# Interface mutations in a minibinder against a Rickenella mellea lectin domain

A tyrosine on a strand of the target meets two helices of the binder, accepting or donating hydrogen bonds to both. The target is a ricin B lectin domain-containing protein from Rickenella mellea, and the binder is a 94-residue miniprotein. All structures and effects on binding described here come from computation, not experiment.

Target sequence: MMIPQQPHITGELVPTARYRIQNVRWPLSYLELPDPNDGSEVISALDQNKKTQFWNVLDLGHGKHSIMNQGSAKYANSGPRGKDGSPIVGSSNVQELKITECSVKGTYTIGPTDGTLFWGLPDERVGAQLQLDAIPTERNLWLFIRVD

Starting binder: DLIRILRAHARQIVHYALADDEEMVEVFAQGSVRLVRQMVREGNRSVAREIRKILRYLEKEADKVTNERIKQIIRRAIREIKRLMREFGFDPAQ

Folding the sequences together gives this model.
Amino acid sequence: MMIPQQPHITGELVPTARYRIQNVRWPLSYLELPDPNDGSEVISALDQNKKTQFWNVLDLGHGKHSIMNQGSAKYANSGPRGKDGSPIVGSSNVQELKITECSVKGTYTIGPTDGTLFWGLPDERVGAQLQLDAIPTERNLWLFIRVD
Amino acid sequence: DLIRILRAHARQIVHYALADDEEMVEVFAQGSVRLVRQMVREGNRSVAREIRKILRYLEKEADKVTNERIKQIIRRAIREIKRLMREFGFDPAQ
């Protein structure tokens, strides 16, 4: 039996909840952390409705969030010296992230709190590595879909 | 601010404990232990004080939990946090 997918959220505030995170440019691409080892890369995957594709997003106030993978309890982290092209990995160390709604309602950028770098996919391939981009485009826009 | 994040984790533990969601309690318990490890490496006395406050909160809330498996997940996390504090030279006492 097919369970209907929840609509993606809208609004300036991303509430504390568990989400699937879908790319706007490539709608078949969902974020996954398949390997629980520290330093393993966050990748794009097809929707398989499994806990490695579920992300606990905590609203920490002031536009800051943490994002933790349900499958491993590891944090999405681009490192303290992230730059254009840096990968997002699963880490035992938390990183505070800025999540900002864009002009198209319900689309969001995600990145380090200084606001200059953005999570993005380089292409539509399954297994594409999530990375930081300095110049955001549609591939840096995300939908947050509640997991209930 | 790691203290703020740890506080948010503790609230999630209690939230999911009340919802009888064992898996999510385990997830946030694991996250909390990892956060404390990160925090105690800094060696700051004010950090230890804030961790002790969170431990007291979790101990009080765990006593209210009726699901024994969830209660034990929380208590195990508390014990592990106390062990980490001692390992890094902080007194975990209430």

The tyrosine, Y75, shares the target surface with hydrophobic L58, L60, M68 and V94 and charged R18, K51 and E96. Binder helix 1 runs past L58 and L60, while helix 2 stretches from K51 to V94. Each candidate mutates the template, meaning the best design so far.

## 1. V27L and F28L

Predicted binding after V27L and F28L is greatly reduced, and both are dropped. Binder F28 in helix 2 rests against target N56, L58 and M68, whereas leucine only grazes N56. Binder L27 adds target M68 and A73 to its contact with Q70. Losing the ring plausibly costs more than this gains, although neither mutation is tested alone.

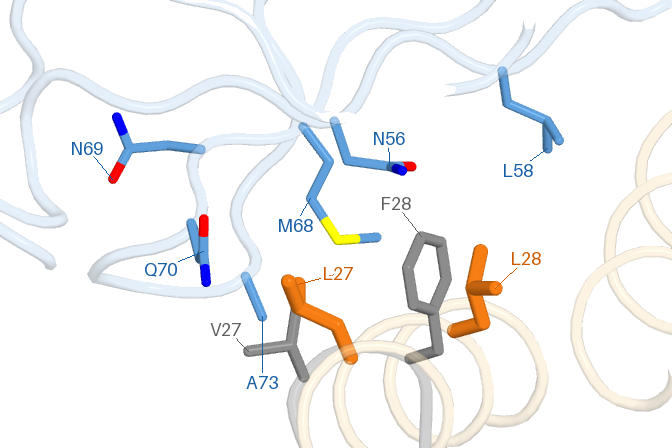
V27L and F28L near target N56, L58, M68 and Q70, with old side chains gray, new ones orange and target residues blue. Throughout, dashed lines are the polar contacts of just the one model drawn; a bond that most other predictions lack is treated as absent in the text.

## 2. F28W

F28W is predicted to strengthen binding and enters the template. Tryptophan covers the same target residues, N56, L58 and M68, and binder A8 now meets L58 too. The larger ring probably buries this mostly hydrophobic patch more fully.

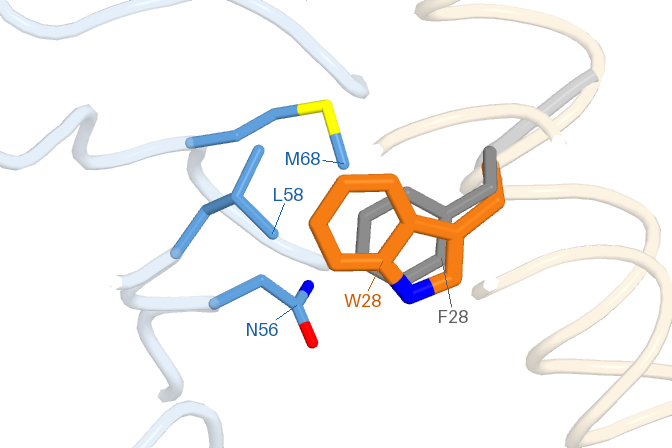
F28W beside target N56, L58 and M68.

## 3. Q12F

Following Q12F, the target is expected to be bound far less well than by the template, which stands. Binder Q12 in helix 1 lies lightly against target T16 and L58, and phenylalanine presses on both. Helix 2 meanwhile loses contacts with target Q70 and A73, so the bulky ring may shift how the binder sits.

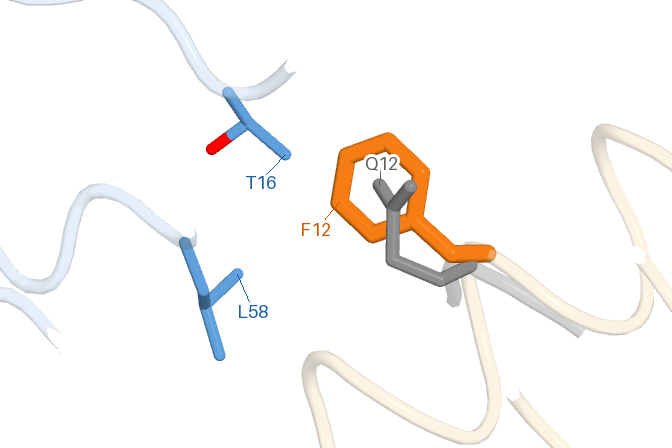
Q12F beside target T16 and L58.

## 4. E23Y

With E23Y, the modelled complex forms less readily, and glutamate stays. Binder E23 in helix 2 makes a salt bridge to target K51 and a hydrogen bond to Q70. Tyrosine lies against both and bonds to the Q70 backbone, but a large neutral ring seems a poorer match for this polar edge.

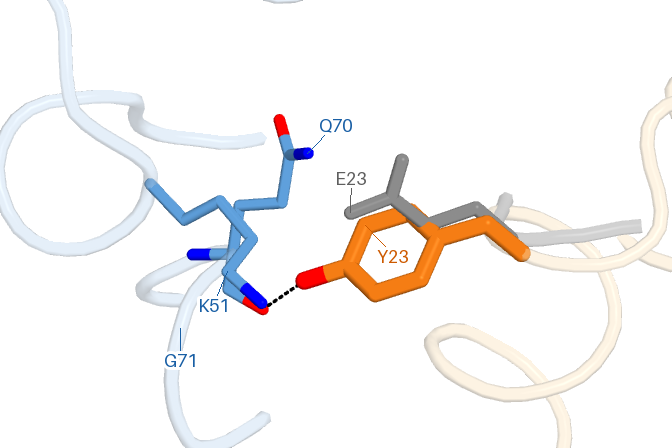
E23Y with target K51, Q70 and G71.

## 5. E23K

With E23K in place, the binder is predicted to fall far short of the template, and the mutation is discarded. The links to target K51 and Q70 vanish, with nothing lasting in their place. Repulsion from target K51 and R18 is a likely contributor.

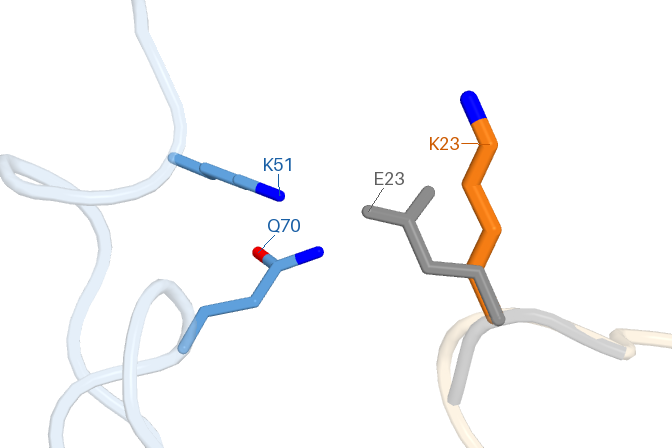
E23K with target K51 and Q70.

## 6. L2W and R4M

With L2W and R4M, the binder's computed hold loosens, so neither is kept. Binder position 2 only skims target V94 before and after. Binder R4 leans on target L60, bonds to its backbone and pairs with E96, while methionine scarcely reaches either. Those losses may explain the decline, but a cost from L2W cannot be excluded.

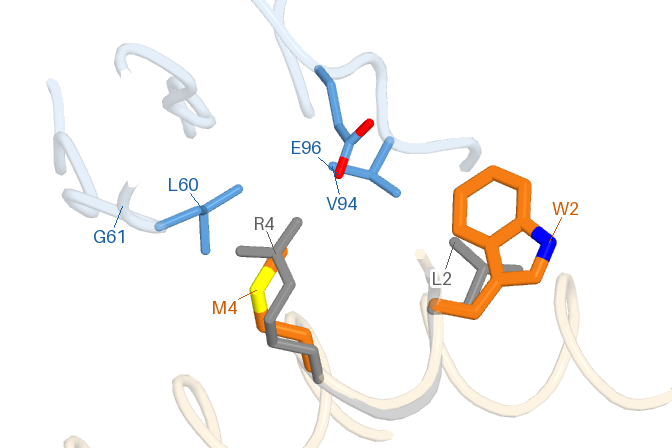
L2W and R4M near target L60, V94 and E96.

## 7. Q38T

Predicted binding after Q38T is essentially unchanged, and the template keeps glutamine. Binder Q38 in helix 2 sits against target N93 and bonds to the V94 backbone. The shorter threonine hydrogen-bonds to N93 instead, apparently an even trade on this loop.

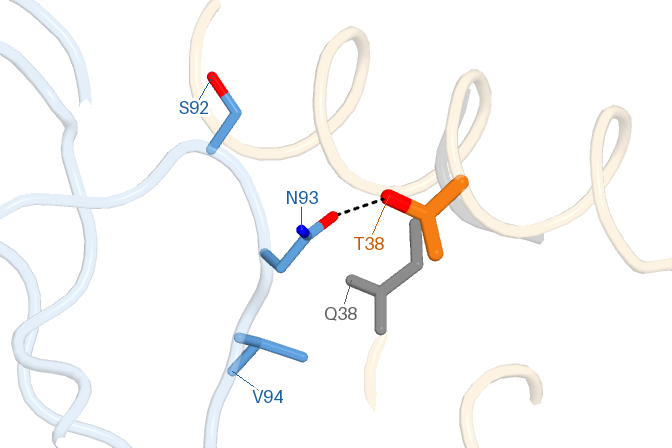
Q38T beside target S92, N93 and V94.

## 8. R4W

R4W leaves modelled binding about the same and is not adopted. Tryptophan preserves both the packing against target L60 and the hydrogen bond to its backbone, but gives up the salt bridge to E96. That charge pair therefore appears dispensable when L60 stays engaged.

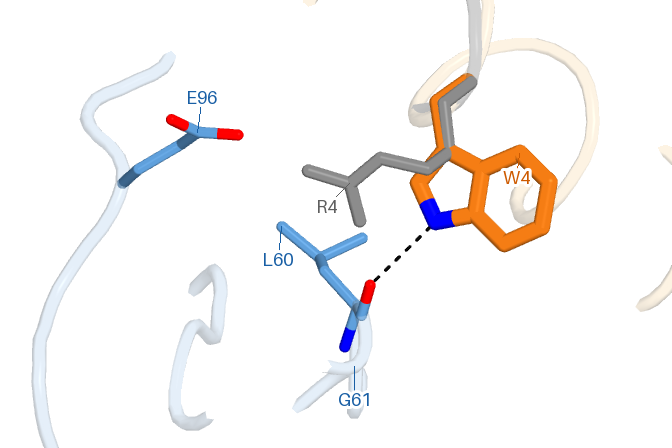
R4W beside target L60, G61 and E96.

## 9. E23L

Following E23L, the target is predicted to be bound much more weakly, and the template is retained. Leucine cannot reproduce the polar bonds to target K51 and Q70 and finds no stable partner. A hydrophobic side chain is probably left exposed among polar neighbours.

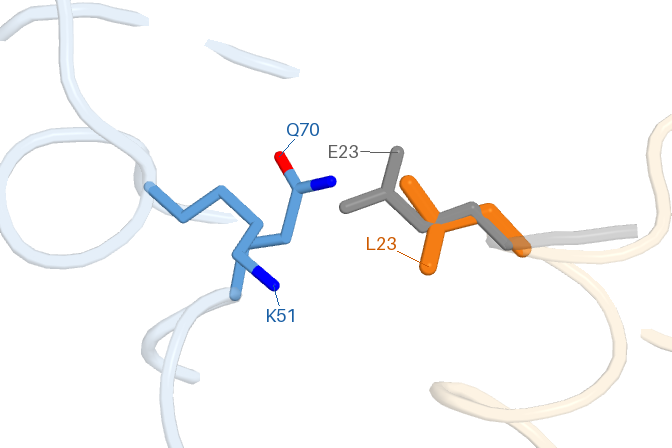
E23L with target K51 and Q70.

## 10. R34N

With R34N, the complex is expected to form more readily, and this candidate becomes the template. Binder R34 in helix 2 bonds to the backbones of target S72 and A73 but brings its positive charge close to K74. Asparagine keeps the A73 bond and the contact with S92, plausibly gaining by removing the repulsion. Further along the helix, binder E23 trades target Q70 for a salt bridge to R18, and binder V27 reaches target M68 and A73.

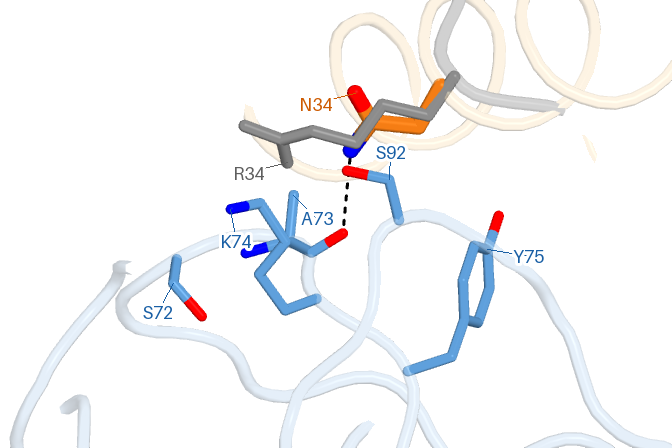
R34N among target S72, A73, K74, Y75 and S92.

## 11. Q12V and L35I

With Q12V and L35I in place, the binder outperforms the template in the prediction, and both are carried forward. In the outgoing template, binder L35 in helix 2 contacts target V94, and isoleucine reaches Y75 as well. Binder V12 has only slight contact with target T16 and L58, where glutamine rested against L58. A better hydrophobic fit at Y75 is a reasonable explanation, but the two contributions are not separated.

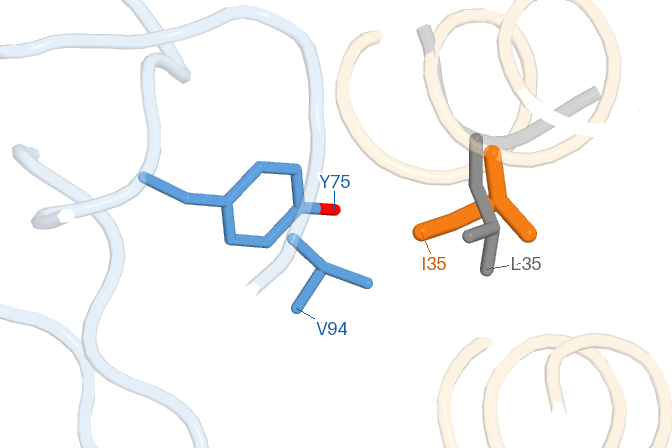
L35I beside target Y75 and V94.

## 12. E23S

With E23S, the binder's predicted hold is about the same, and E23 remains. Serine gives up the salt bridges to target R18 and K51 and merely brushes R18 and Q70. The bridges thus seem inessential in this template. The earlier losses with tyrosine, lysine and leucine may reflect the side chains introduced more than the charge removed.

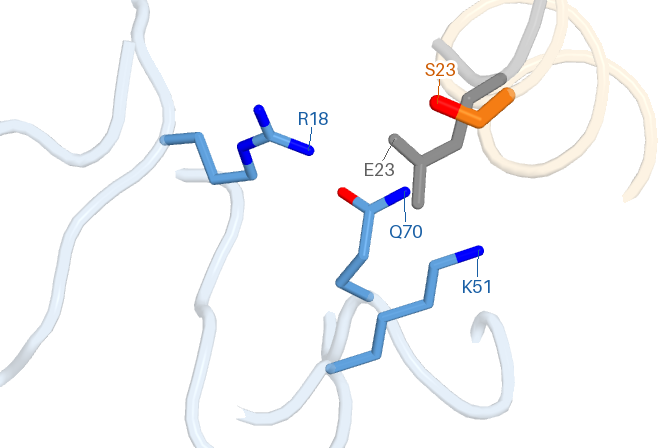
E23S with target R18, K51 and Q70.

## 13. W28H and I35M

Computed binding after W28H and I35M is reduced, and the pair is set aside. Histidine gains a hydrogen bond to target N56 and still meets L58, but loses the contact tryptophan makes with M68. Methionine, like isoleucine, touches target Y75 and V94. The smaller, more polar ring is a plausible cause, though I35M may share the cost.

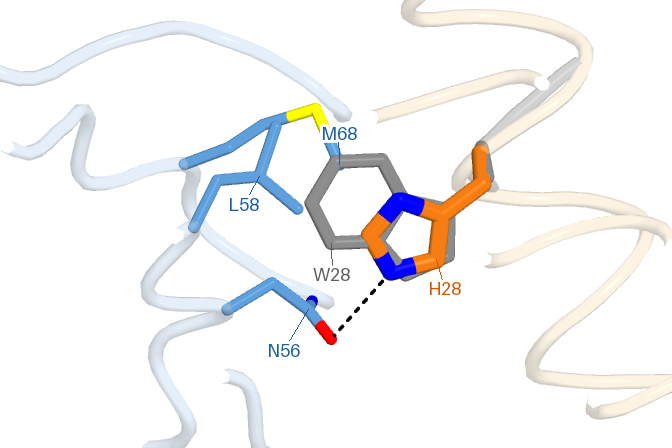
W28H beside target N56, L58 and M68.

## 14. R4Y and E23D

Together, R4Y and E23D leave predicted binding roughly unchanged, and neither is taken up. Tyrosine lies against target L60, replacing arginine's bonds to the L60 backbone and E96. The shorter aspartate still pairs with target K51 but no longer with R18. Both seem tolerated, unless their effects cancel.

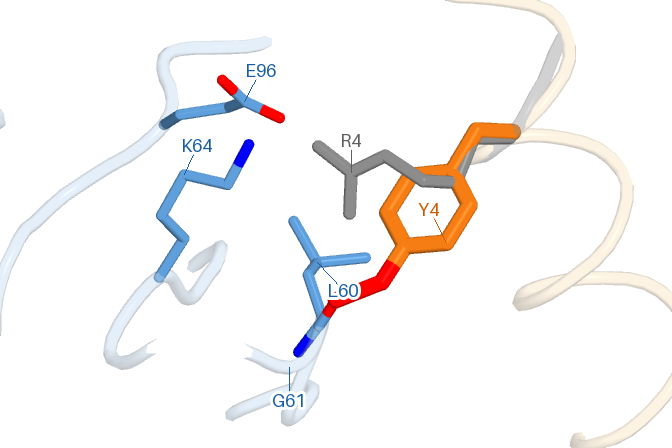
R4Y near target L60, K64 and E96.

## 15. D1S

Following D1S, the target is expected to be bound about as well as by the template, which is kept. Either residue at the binder's N-terminus has only marginal contact with target E96, so there is probably little to gain or lose.

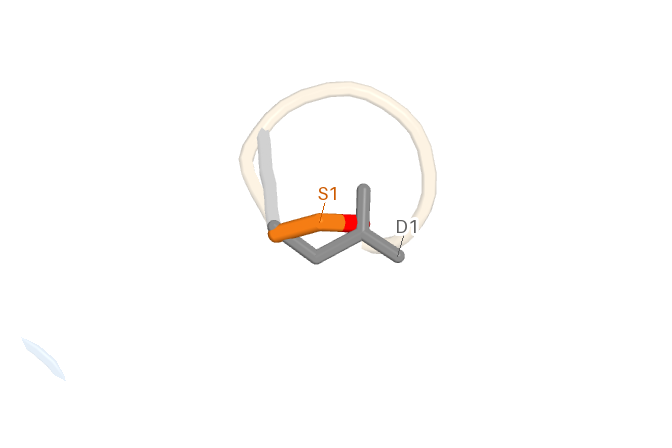
D1S, with no target residue close enough to be drawn.

## 16. V27L and Q38R

With V27L and Q38R, the modelled complex forms less readily, and both are dropped. Each position keeps its target partners: M68, Q70 and A73 for leucine, and N93 and V94 for arginine. However, binder E23, G31 and N34 lose their bonds to target R18, Y75 and A73, respectively. The G31 bond also disappears in candidate 1, suggesting that leucine at position 27 nudges helix 2, although neither candidate isolates it.

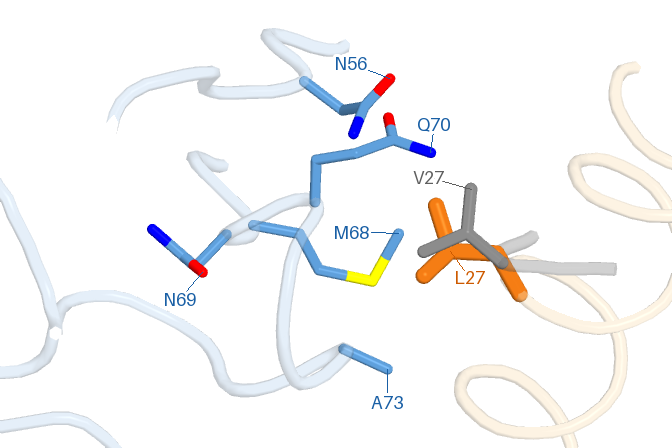
V27L among target N56, M68, Q70 and A73.

## 17. E23D and V27F

With E23D and V27F in place, the binder is predicted to underperform the template, which stands. Phenylalanine adds target N56 and N69 to valine's partners, yet aspartate makes no lasting contact in place of glutamate's salt bridges. Binder Q30 also leaves target A73, and binder G31 loses its bond to target Y75. Since E23D is tolerated in candidate 14, the ring may be wedging helix 2 away.

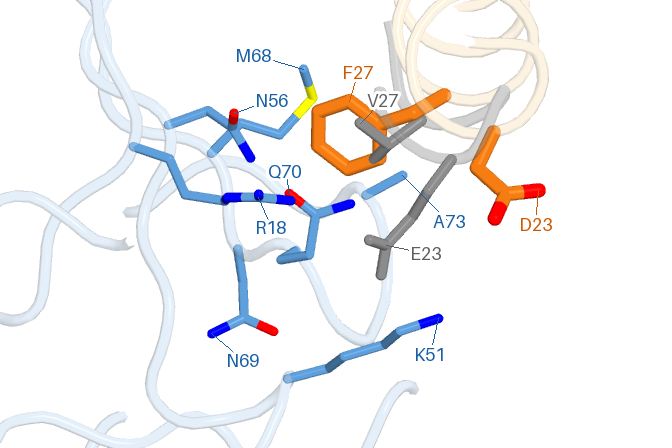
E23D and V27F near target R18, K51, N56, M68 and Q70.

## The resulting design and what the target favors

The best design is candidate 11, which carries Q12V, F28W, R34N and L35I. It is predicted to bind far better than the start, with a confidently modelled interface.

Final binder: DLIRILRAHARVIVHYALADDEEMVEVWAQGSVNIVRQMVREGNRSVAREIRKILRYLEKEADKVTNERIKQIIRRAIREIKRLMREFGFDPAQ

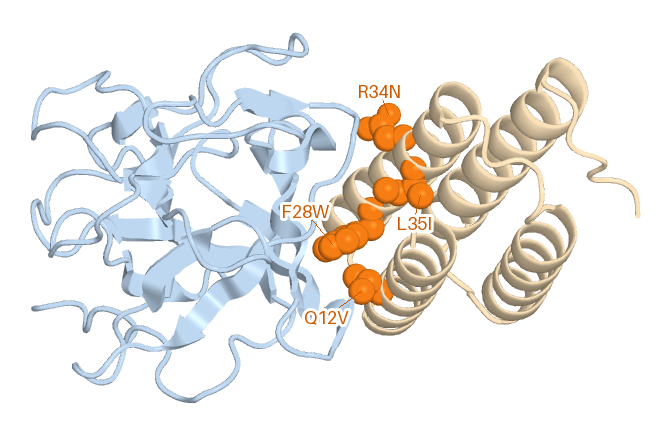
The final complex, with the target pale blue, the binder pale orange and side chains that differ from the start as orange spheres.

The predictions favor an interface carried mainly by binder helix 2. Position 28 suits a large aromatic, tryptophan being the best tried, over target N56, L58 and M68. Compact V27 and G31 appear to let the binder backbone reach target Y75, which binder H9 and hydrophobic I35 also contact. Position 34 prefers a short, neutral hydrogen-bonding residue to arginine near target K74. Position 23 suits an acidic or small polar side chain facing target R18 and K51. On helix 1, position 4 accepts arginine or an aromatic that engages target L60.

The predictions disfavor phenylalanine at binder position 12 and positive or bulky hydrophobic residues at 23. On the weaker evidence of paired mutations, they also disfavor enlarging position 27 or shrinking position 28.